Substitutions in an antibody Fv against mitochondrial protein preY

The binder covered a surface of mitochondrial protein preY, from Archelosauria, made largely of loops with short stretches of helix and strand. Leucine, proline and methionine side chains lay there among charged residues and exposed backbone.

Target sequence: RRASGGQKGREQQQLFDSALLQFLVCPLSKKPLRYEESTNELINQELGIAYPITDGIPNMIPQAARMIDRKIQDEESKKT

Starting heavy and light variable domains: VH: QVQLVESGGGLVQPGGSLRLSCAASGFTSDFTTISWVRQAPGKGLEWVSAILLLNGRTYYADSVKGRFTISRDNSKNTLYLQMNSLRAEDTAVYYCARKNYETPSSDGFDVWGQGTLVTVSS VL: QSALTQPASVSGSPGQSITISCTGTSSDVGNLNYVSWYQQHPGKAPKLMIYGVSNRPSGVSNRFSGSKSGNTASLTISGLQAGDEADYYCSSDGDSPLGDVFGTGTKVEIK

Modelled complex:
């Protein structure tokens, strides 16, 4: 299911199982998270924060959160 | 050690405006939300608005969207609630309250101010 | 978003135990969401008594305990004392990001 035909002979150590998303919530908002494959993070778009994943295991403590680019966040507020 | 103190309440006519202040003292982490929670006389608690200190994003209850704006001053010690187009149903004691996401109690408001009364009456 | 349902009042005698219910839906109390409880004396700000359904903040008596089953959370106060006479509110996460929904409130009376 991965689109990574250019990396034969090397597999990612442990991939996050996206089926787990249904059991995970953001520790700040308690709302569902989105998996972002390109950065290997769990995203809370409404709060503008991301949680890292290491070896398929999300780090969901608040101190691990990073800010997402504010320009992307502002697109919703500009539309209407 | 952490204290929140509200001010700016008073009497205002329907359609009027009022700005509340929430002064914070003591240590406050960026992994903190500050909310405004109100309580109409003789009634229960109602969440109104919040700001996430990490990135300054703001959130509002549907009942106040478009009329109320939460903001933070440049010193980052004081938060404001700008209330416009006030209605009789906005009459309440307004509290500011904090959640600290660096502690296990992060789902609860562990620090509250003593509140400031807003009365919207003709 | 409707308030969580609590009984209007609960009464007990000194030394007894009482339980306050807080009923919501599968999307708030019944979900994976945590529940918190607040005590409020007349004219005072609320005080956090329980977080995470069943945990006590430092300085809160072990006479206060919380639990949840299905869509109903419960606060139990054992060894009732005069100082427990207050209004009690439950809270769970609401529909808005970082927003809470509160219960309707329960007055605890000591008889």
């Amino acid at each position: 299911r991965r689109a990574s035909g250019g990396q034969k002979g090397r597999e990612q150590q442990q991939l996050f199982d996206s089926a787990l998303l249904q059991f995970l919530v953001c520790p700040l908002s308690k709302k569902p998270l989105r998996y972002e494959e390109s950065t290997n993070e769990l995203i809370n778009q409404e709060l503008g924060i991301a949680y890292p994943i290491t070896d398929g295991i999300p780090n969901m403590i608040p101190q691990a959160a990073r800010m997402i680019d504010r320009k992307i966040q502002d697109e919703e507020s500009k539309k209407t | 050690q952490v204290q929140l103190v509200e001010s700016g309440g008073g009497l205002v006519q329907p359609g009027g405006s009022l700005r509340l202040s929430c002064a914070a003292s003591g240590f406050t982490s960026d992994f903190t939300t500050i909310s405004w929670v109100r309580q109409a006389p003789g009634k229960g608690l109602e969440w109104v608005s919040a700001i996430l200190l990490l990135n300054g994003r703001t959130y509002y209850a549907d009942s106040v969207k478009g009329r109320f704006t939460i903001s933070r001053d440049n010193s980052k010690n004081t938060l404001y609630l700008q209330m416009n187009s006030l209605r009789a149903e906005d009459t309440a004691v307004y509290y500011c309250a904090r959640k600290n996401y660096e502690t296990p109690s992060s789902d609860g408001f562990d620090v509250w101010g003593q509140g400031t009364l807003v009365t919207v009456s003709s | 978003q409707s308030a969580l349902t609590q009984p209007a009042s609960v009464s007990g005698s000194p030394g007894q135990s009482i339980t306050i219910s807080c009923t919501g839906t599968s999307s708030d109390v019944g979900n994976l969401n945590y529940v918190s409880w607040y005590q409020q004396h007349p004219g005072k700000a609320p005080k956090l008594m329980i977080y995470g359904v069943s945990n006590r903040p430092s300085g809160v008596s072990n006479r206060f305990s919380g639990s949840k089953s299905g869509n109903t959370a419960s606060l139990t106060i054992s060894g009732l004392q005069a100082g427990d006479e207050a209004d009690y509110y439950c809270s769970s996460d609401g529909d808005s990001p970082l927003g809470d929904v509160f219960g309707t409130g329960t007055k605890v009376e000591i008889k």

Every structure and every effect on binding described here came from computation rather than experiment. Residues were numbered sequentially along each chain, without an antibody scheme.

In the starting model, heavy N55, R57 and Y59 in CDR-H2 hydrogen bonded to the backbone of target residues Q45 to L47. Heavy F31, L54 and Y101 covered target L28, P62, Q63 and M67, while the light chain met target S29 to K31, E46 and L47.

The first mutant combined heavy G to T at position 56, Y to N at 59 and E to Y at 102. Predicted affinity weakened. Heavy Y59 had rested on target E46 and L47, and heavy E102 on target Q63, while heavy G56 had no stable contact. Losing the ring at 59 may have mattered, but the mutant could not be placed reliably, leaving its contacts unknown.

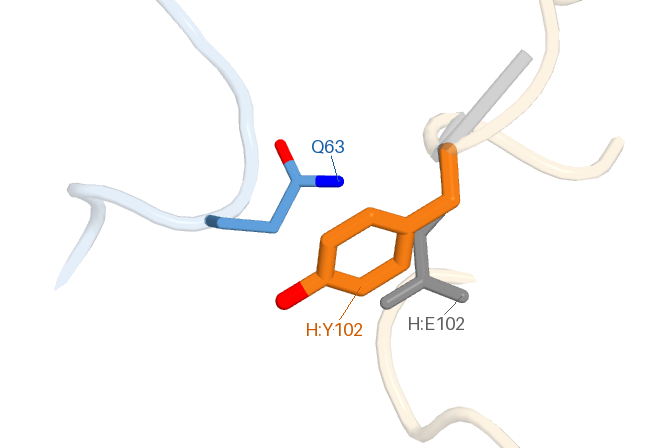
Heavy E to Y at position 102 is overlaid on the earlier pose, with the old side chain gray, the new one orange and target Q63 blue. The close-ups each come from a single predicted structure, whose polar contacts are dashed; a bond that most other predictions lack is treated as absent in the text.

With heavy T to S at position 32, heavy D to Y at 107 and light D to N at 95, the modelled grip loosened. Heavy T32 had made no lasting contact, and the aspartates only grazed target K30 and K31. No dependable pose emerged, and these marginal contacts did not explain the loss.

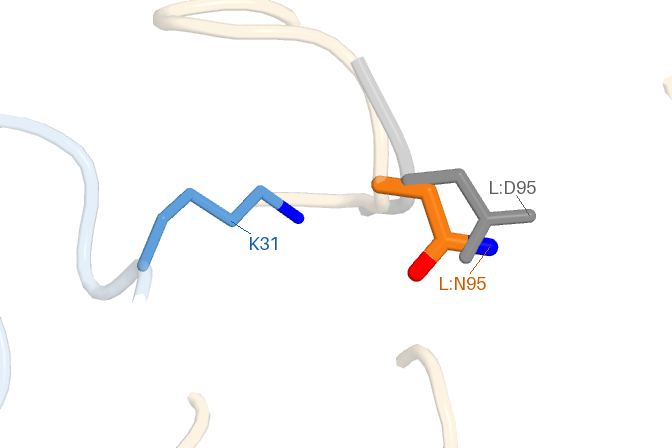
Light D to N at position 95 is shown beside target K31.

A mutant carrying heavy R to L at position 57, heavy Y to F at 101 and light S to Y at 96 was predicted to bind worse. Its placement was uncertain, but it lacked the groups through which heavy R57 had bonded to target Q45, E46 and Q73, and heavy Y101 to the target L28 backbone. Light S96 had only brushed target K31.

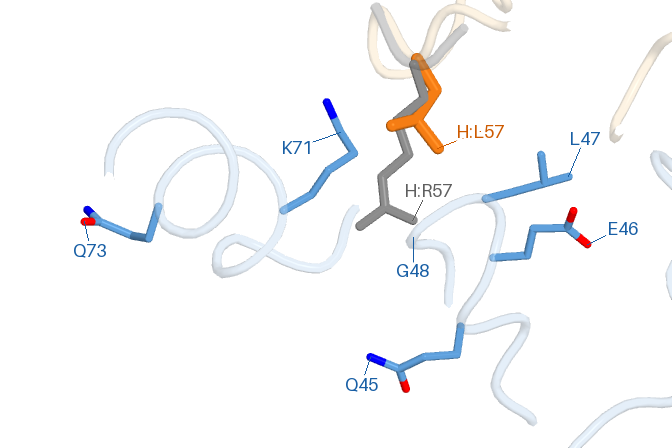
Heavy R to L at position 57 is shown with target Q45, E46, L47 and Q73.

Heavy R to K at position 57 with light P to K at 97 was computed to be detrimental, and gave no clear pose. Lysine kept arginine's charge but perhaps not its spread of hydrogen bonds. Light P97 had lain against target E46, and offering that glutamate a positive partner brought no net benefit in this pairing.

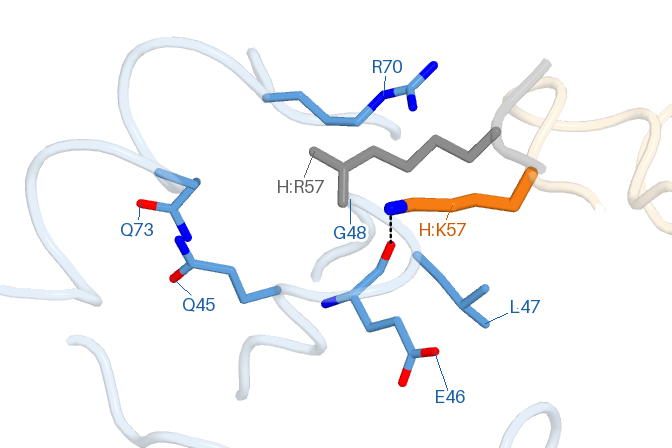
Heavy R to K at position 57 is shown with target Q45, E46, L47 and Q73.

After heavy F to Y at position 31 and light L to F at 98, predicted binding was on par with the current lead, still the starting design. The new hydroxyl bonded to the backbone of target P62 and Q63, while light F98 kept target L47 but lost S29. Gain and loss may have cancelled, and neither substitution was kept.

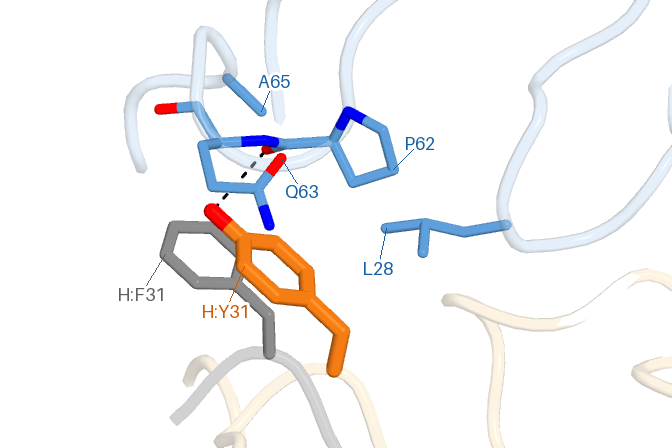
Heavy F to Y at position 31 is shown with target P62 and Q63.

For heavy R to Y at position 57, heavy Y to W at 59 and light L to V at 98, computed binding deteriorated. All three original residues had touched target L47, and both heavy residues had bonded to the target E46 backbone. Reshaping them together may have spoiled that fit, though no trustworthy pose showed how.

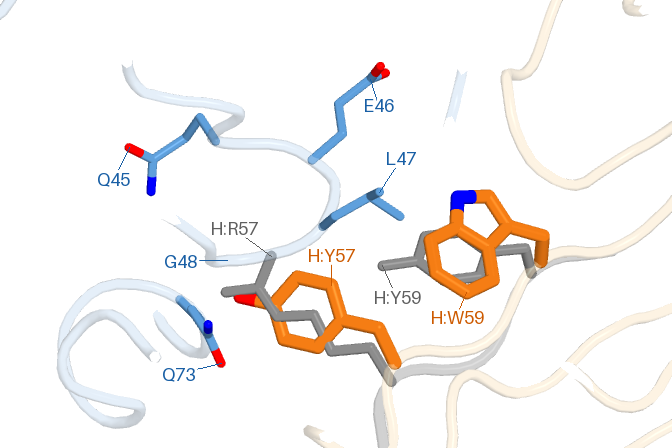
Heavy R to Y at position 57 and Y to W at 59 are overlaid on the earlier pose near target E46 and L47.

Heavy L to M at position 54 left predicted affinity about where it was. The side chain traded target M67 for I49, apparently an even exchange of hydrophobic contacts, and the starting design remained the current lead.

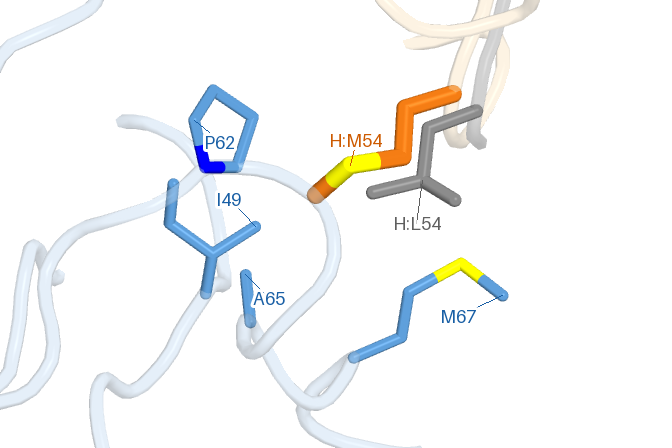
Heavy L to M at position 54 is shown with target I49 and M67.

With heavy T to N at position 103, heavy S to A at 105 and light D to Y at 93, the modelled grip tightened. Light D93 had touched target K30, whereas the broader tyrosine lay across both S29 and K30. Neither heavy position made steady contact before or after, so the tyrosine was a plausible contributor, but it was not tested alone and the pose also shifted. This mutant became the current lead.

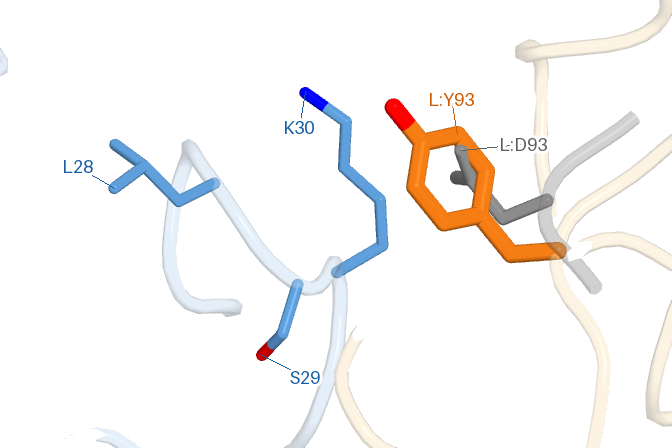
Light D to Y at position 93 is shown with target S29 and K30.

The mutant adding heavy R to Y at position 57 and T to A at 58 was predicted to bind better. Arginine's contacts with target Q45 to L47 gave way to a ring resting against target R70, and heavy position 58, previously unengaged, bonded to R70 through its backbone. Aromatic rings pair well with arginine, which may have helped. The earlier mutant with this tyrosine had different companions and a different parent, so its value probably depended on context. Both substitutions were carried forward.

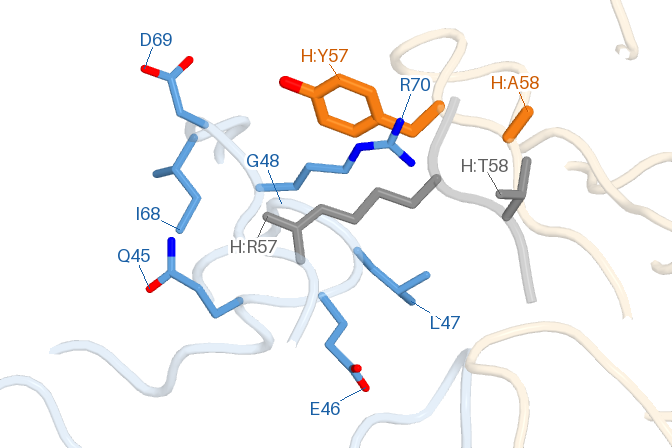
Heavy R to Y at position 57 and T to A at 58 are shown with target E46, L47 and R70.

Light P to H at position 97 was computed to be highly detrimental. No reliable pose remained, suggesting that proline's compact, rigid ring suited the spot against target E46 or held CDR-L3 in shape.

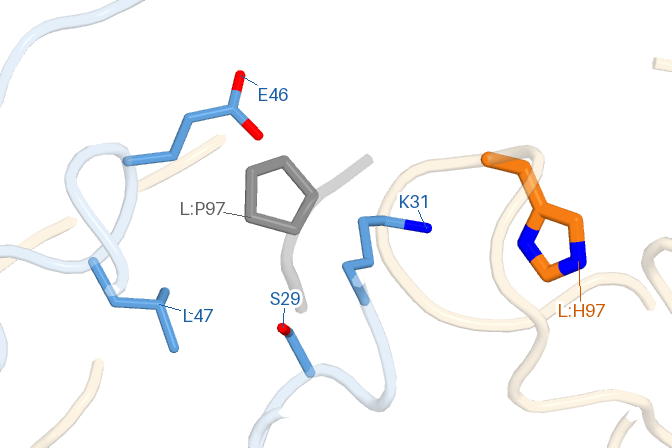
Light P to H at position 97 is overlaid on the earlier pose near target E46 and L47.

After light Y to G at position 93, G to P at 94 and D to I at 95, predicted binding was far worse than the current lead's, with no settled pose. The ring on target S29 and K30 was gone, and proline may have disrupted the backbone bond from light G94 to target K31. Light D95 had scarcely reached that lysine.

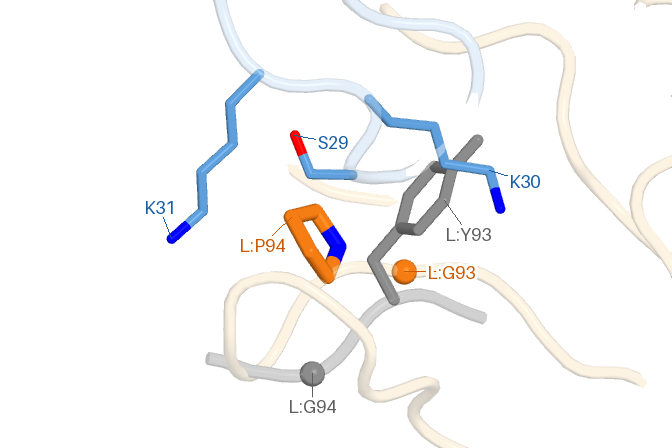
Light Y to G at position 93 and G to P at 94 are shown with target S29, K30 and K31.

For heavy Y to M at position 101, light Y to L at 34 and light D to G at 95, computed binding deteriorated sharply. Methionine could not reproduce the hydroxyl's bond to the target L28 backbone, and leucine removed a ring from target K30. Either may have mattered more than the peripheral aspartate, but the new contacts were unresolved.

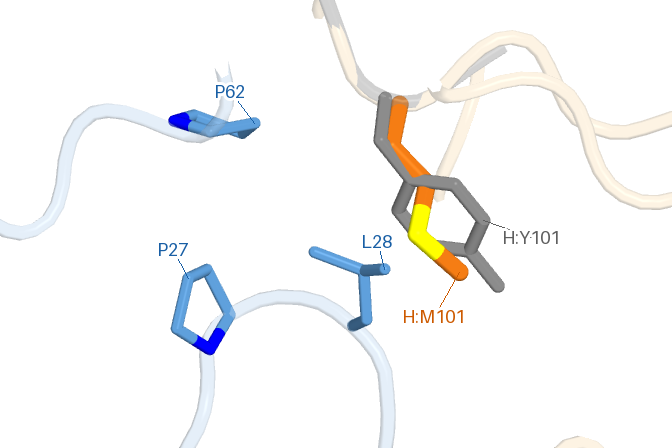
Heavy Y to M at position 101 is overlaid on the earlier pose near target P27, L28 and P62.

Heavy Y to W at position 59, heavy Y to F at 101 and light P to W at 97 greatly weakened predicted affinity and left the pose in doubt. The hydroxyls that had bonded to the backbone of target E46 and L28 were lost, and two tryptophans may have crowded E46.

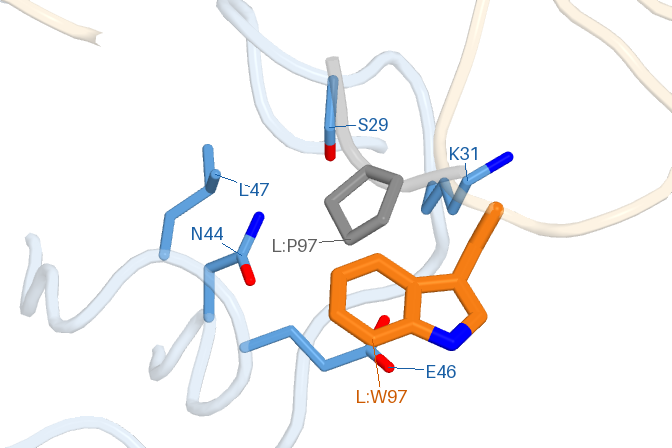
Light P to W at position 97 is overlaid on the earlier pose near target K31, E46 and L47.

With heavy E to G at position 102, heavy D to Y at 107 and light Y to D at 93, the modelled grip loosened greatly. Heavy E102 had only skimmed target Q63, but heavy D107 by then formed a salt bridge with target K30, which light Y93 also covered. Removing both partners of that lysine was a possible cause, though no firm pose confirmed it.

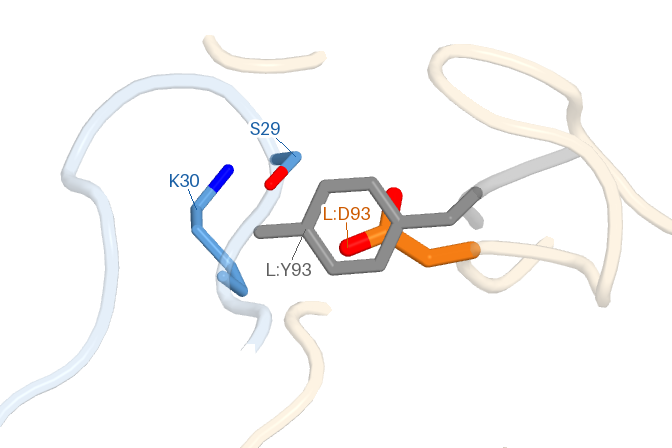
Light Y to D at position 93 is shown with target S29 and K30.

The mutant with heavy Y to P at position 57 was predicted to bind far worse and could not be placed with confidence. Proline removed the aromatic contact with target R70 and may also have distorted CDR-H2.

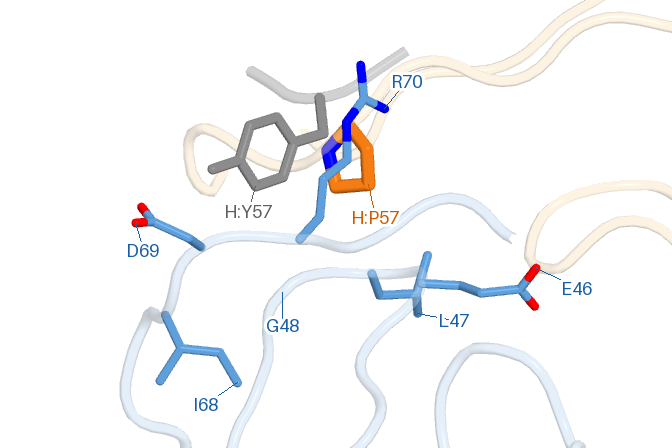
Heavy Y to P at position 57 is overlaid on the earlier pose near target G48, I68 and R70.

Heavy L to M at position 54, tried again on the current lead, was computed to be beneficial. This time the flexible methionine reached target I49 while keeping M67, which may explain why a previously neutral substitution helped. It was retained.

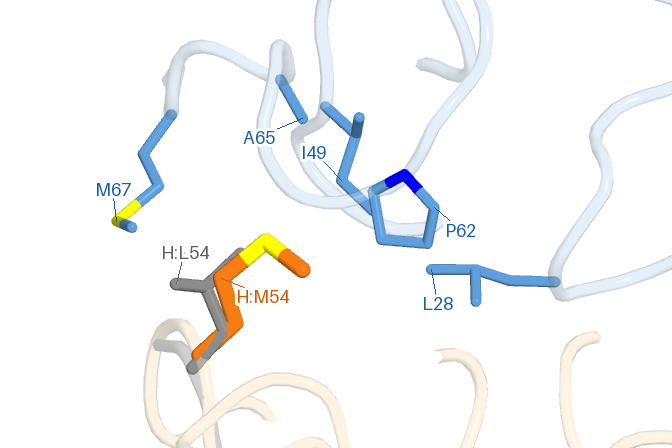
Heavy L to M at position 54 is shown with target I49, P62 and M67.

After heavy T to Y at position 32, heavy N to D at 100 and light S to N at 96, predicted binding was better than the current lead's, and all three were kept. Neither heavy position held a steady contact before or after, light 96 still only grazed target K31, and the salt bridge from heavy D107 to target K30 disappeared. The contacts did not explain the gain.

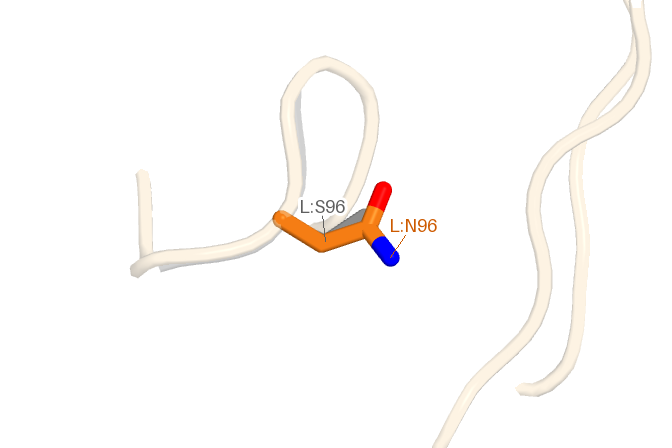
Light S to N at position 96 is shown with no target residue near enough to draw.

That mutant was the best overall, with predicted binding far better than at the start and an interface modelled with moderate confidence.

Final sequence: VH: QVQLVESGGGLVQPGGSLRLSCAASGFTSDFYTISWVRQAPGKGLEWVSAILLMNGYAYYADSVKGRFTISRDNSKNTLYLQMNSLRAEDTAVYYCARKDYENPASDGFDVWGQGTLVTVSS VL: QSALTQPASVSGSPGQSITISCTGTSSDVGNLNYVSWYQQHPGKAPKLMIYGVSNRPSGVSNRFSGSKSGNTASLTISGLQAGDEADYYCSSYGDNPLGDVFGTGTKVEIK

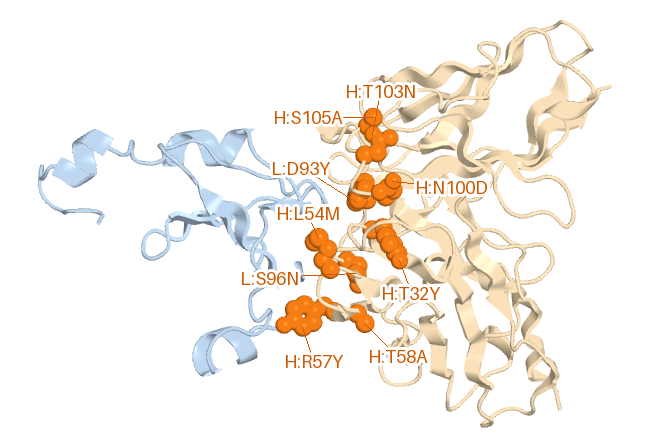
The final complex is shown with the target pale blue, the binder pale orange and side chains that differ from the start as orange spheres.

Taken together, the predictions favored tyrosines that could lie against the target and, in several places, bond to its backbone. In the final model, heavy Y57 met target G48 and R70 and bonded to I68, with the heavy A58 backbone also holding R70. Heavy Y59 and Y101 bonded to target E46 and L28, and heavy N55 to target L47. Hydrophobic heavy F31, L52 and M54 covered target L28, I49, P62 and M67, the methionine now lying on the latter two. On the light chain, the favored arrangement had Y34 and Y93 against target K30, G94 bonded to target K31, and nonpolar P97 and L98 at target E46 and L47.

The clearest things to avoid were proline at heavy 57 and histidine at light 97, each tested alone. The predictions also disfavored every mutant that replaced heavy Y59, Y101 or D107, or light Y93, although those substitutions always came with others.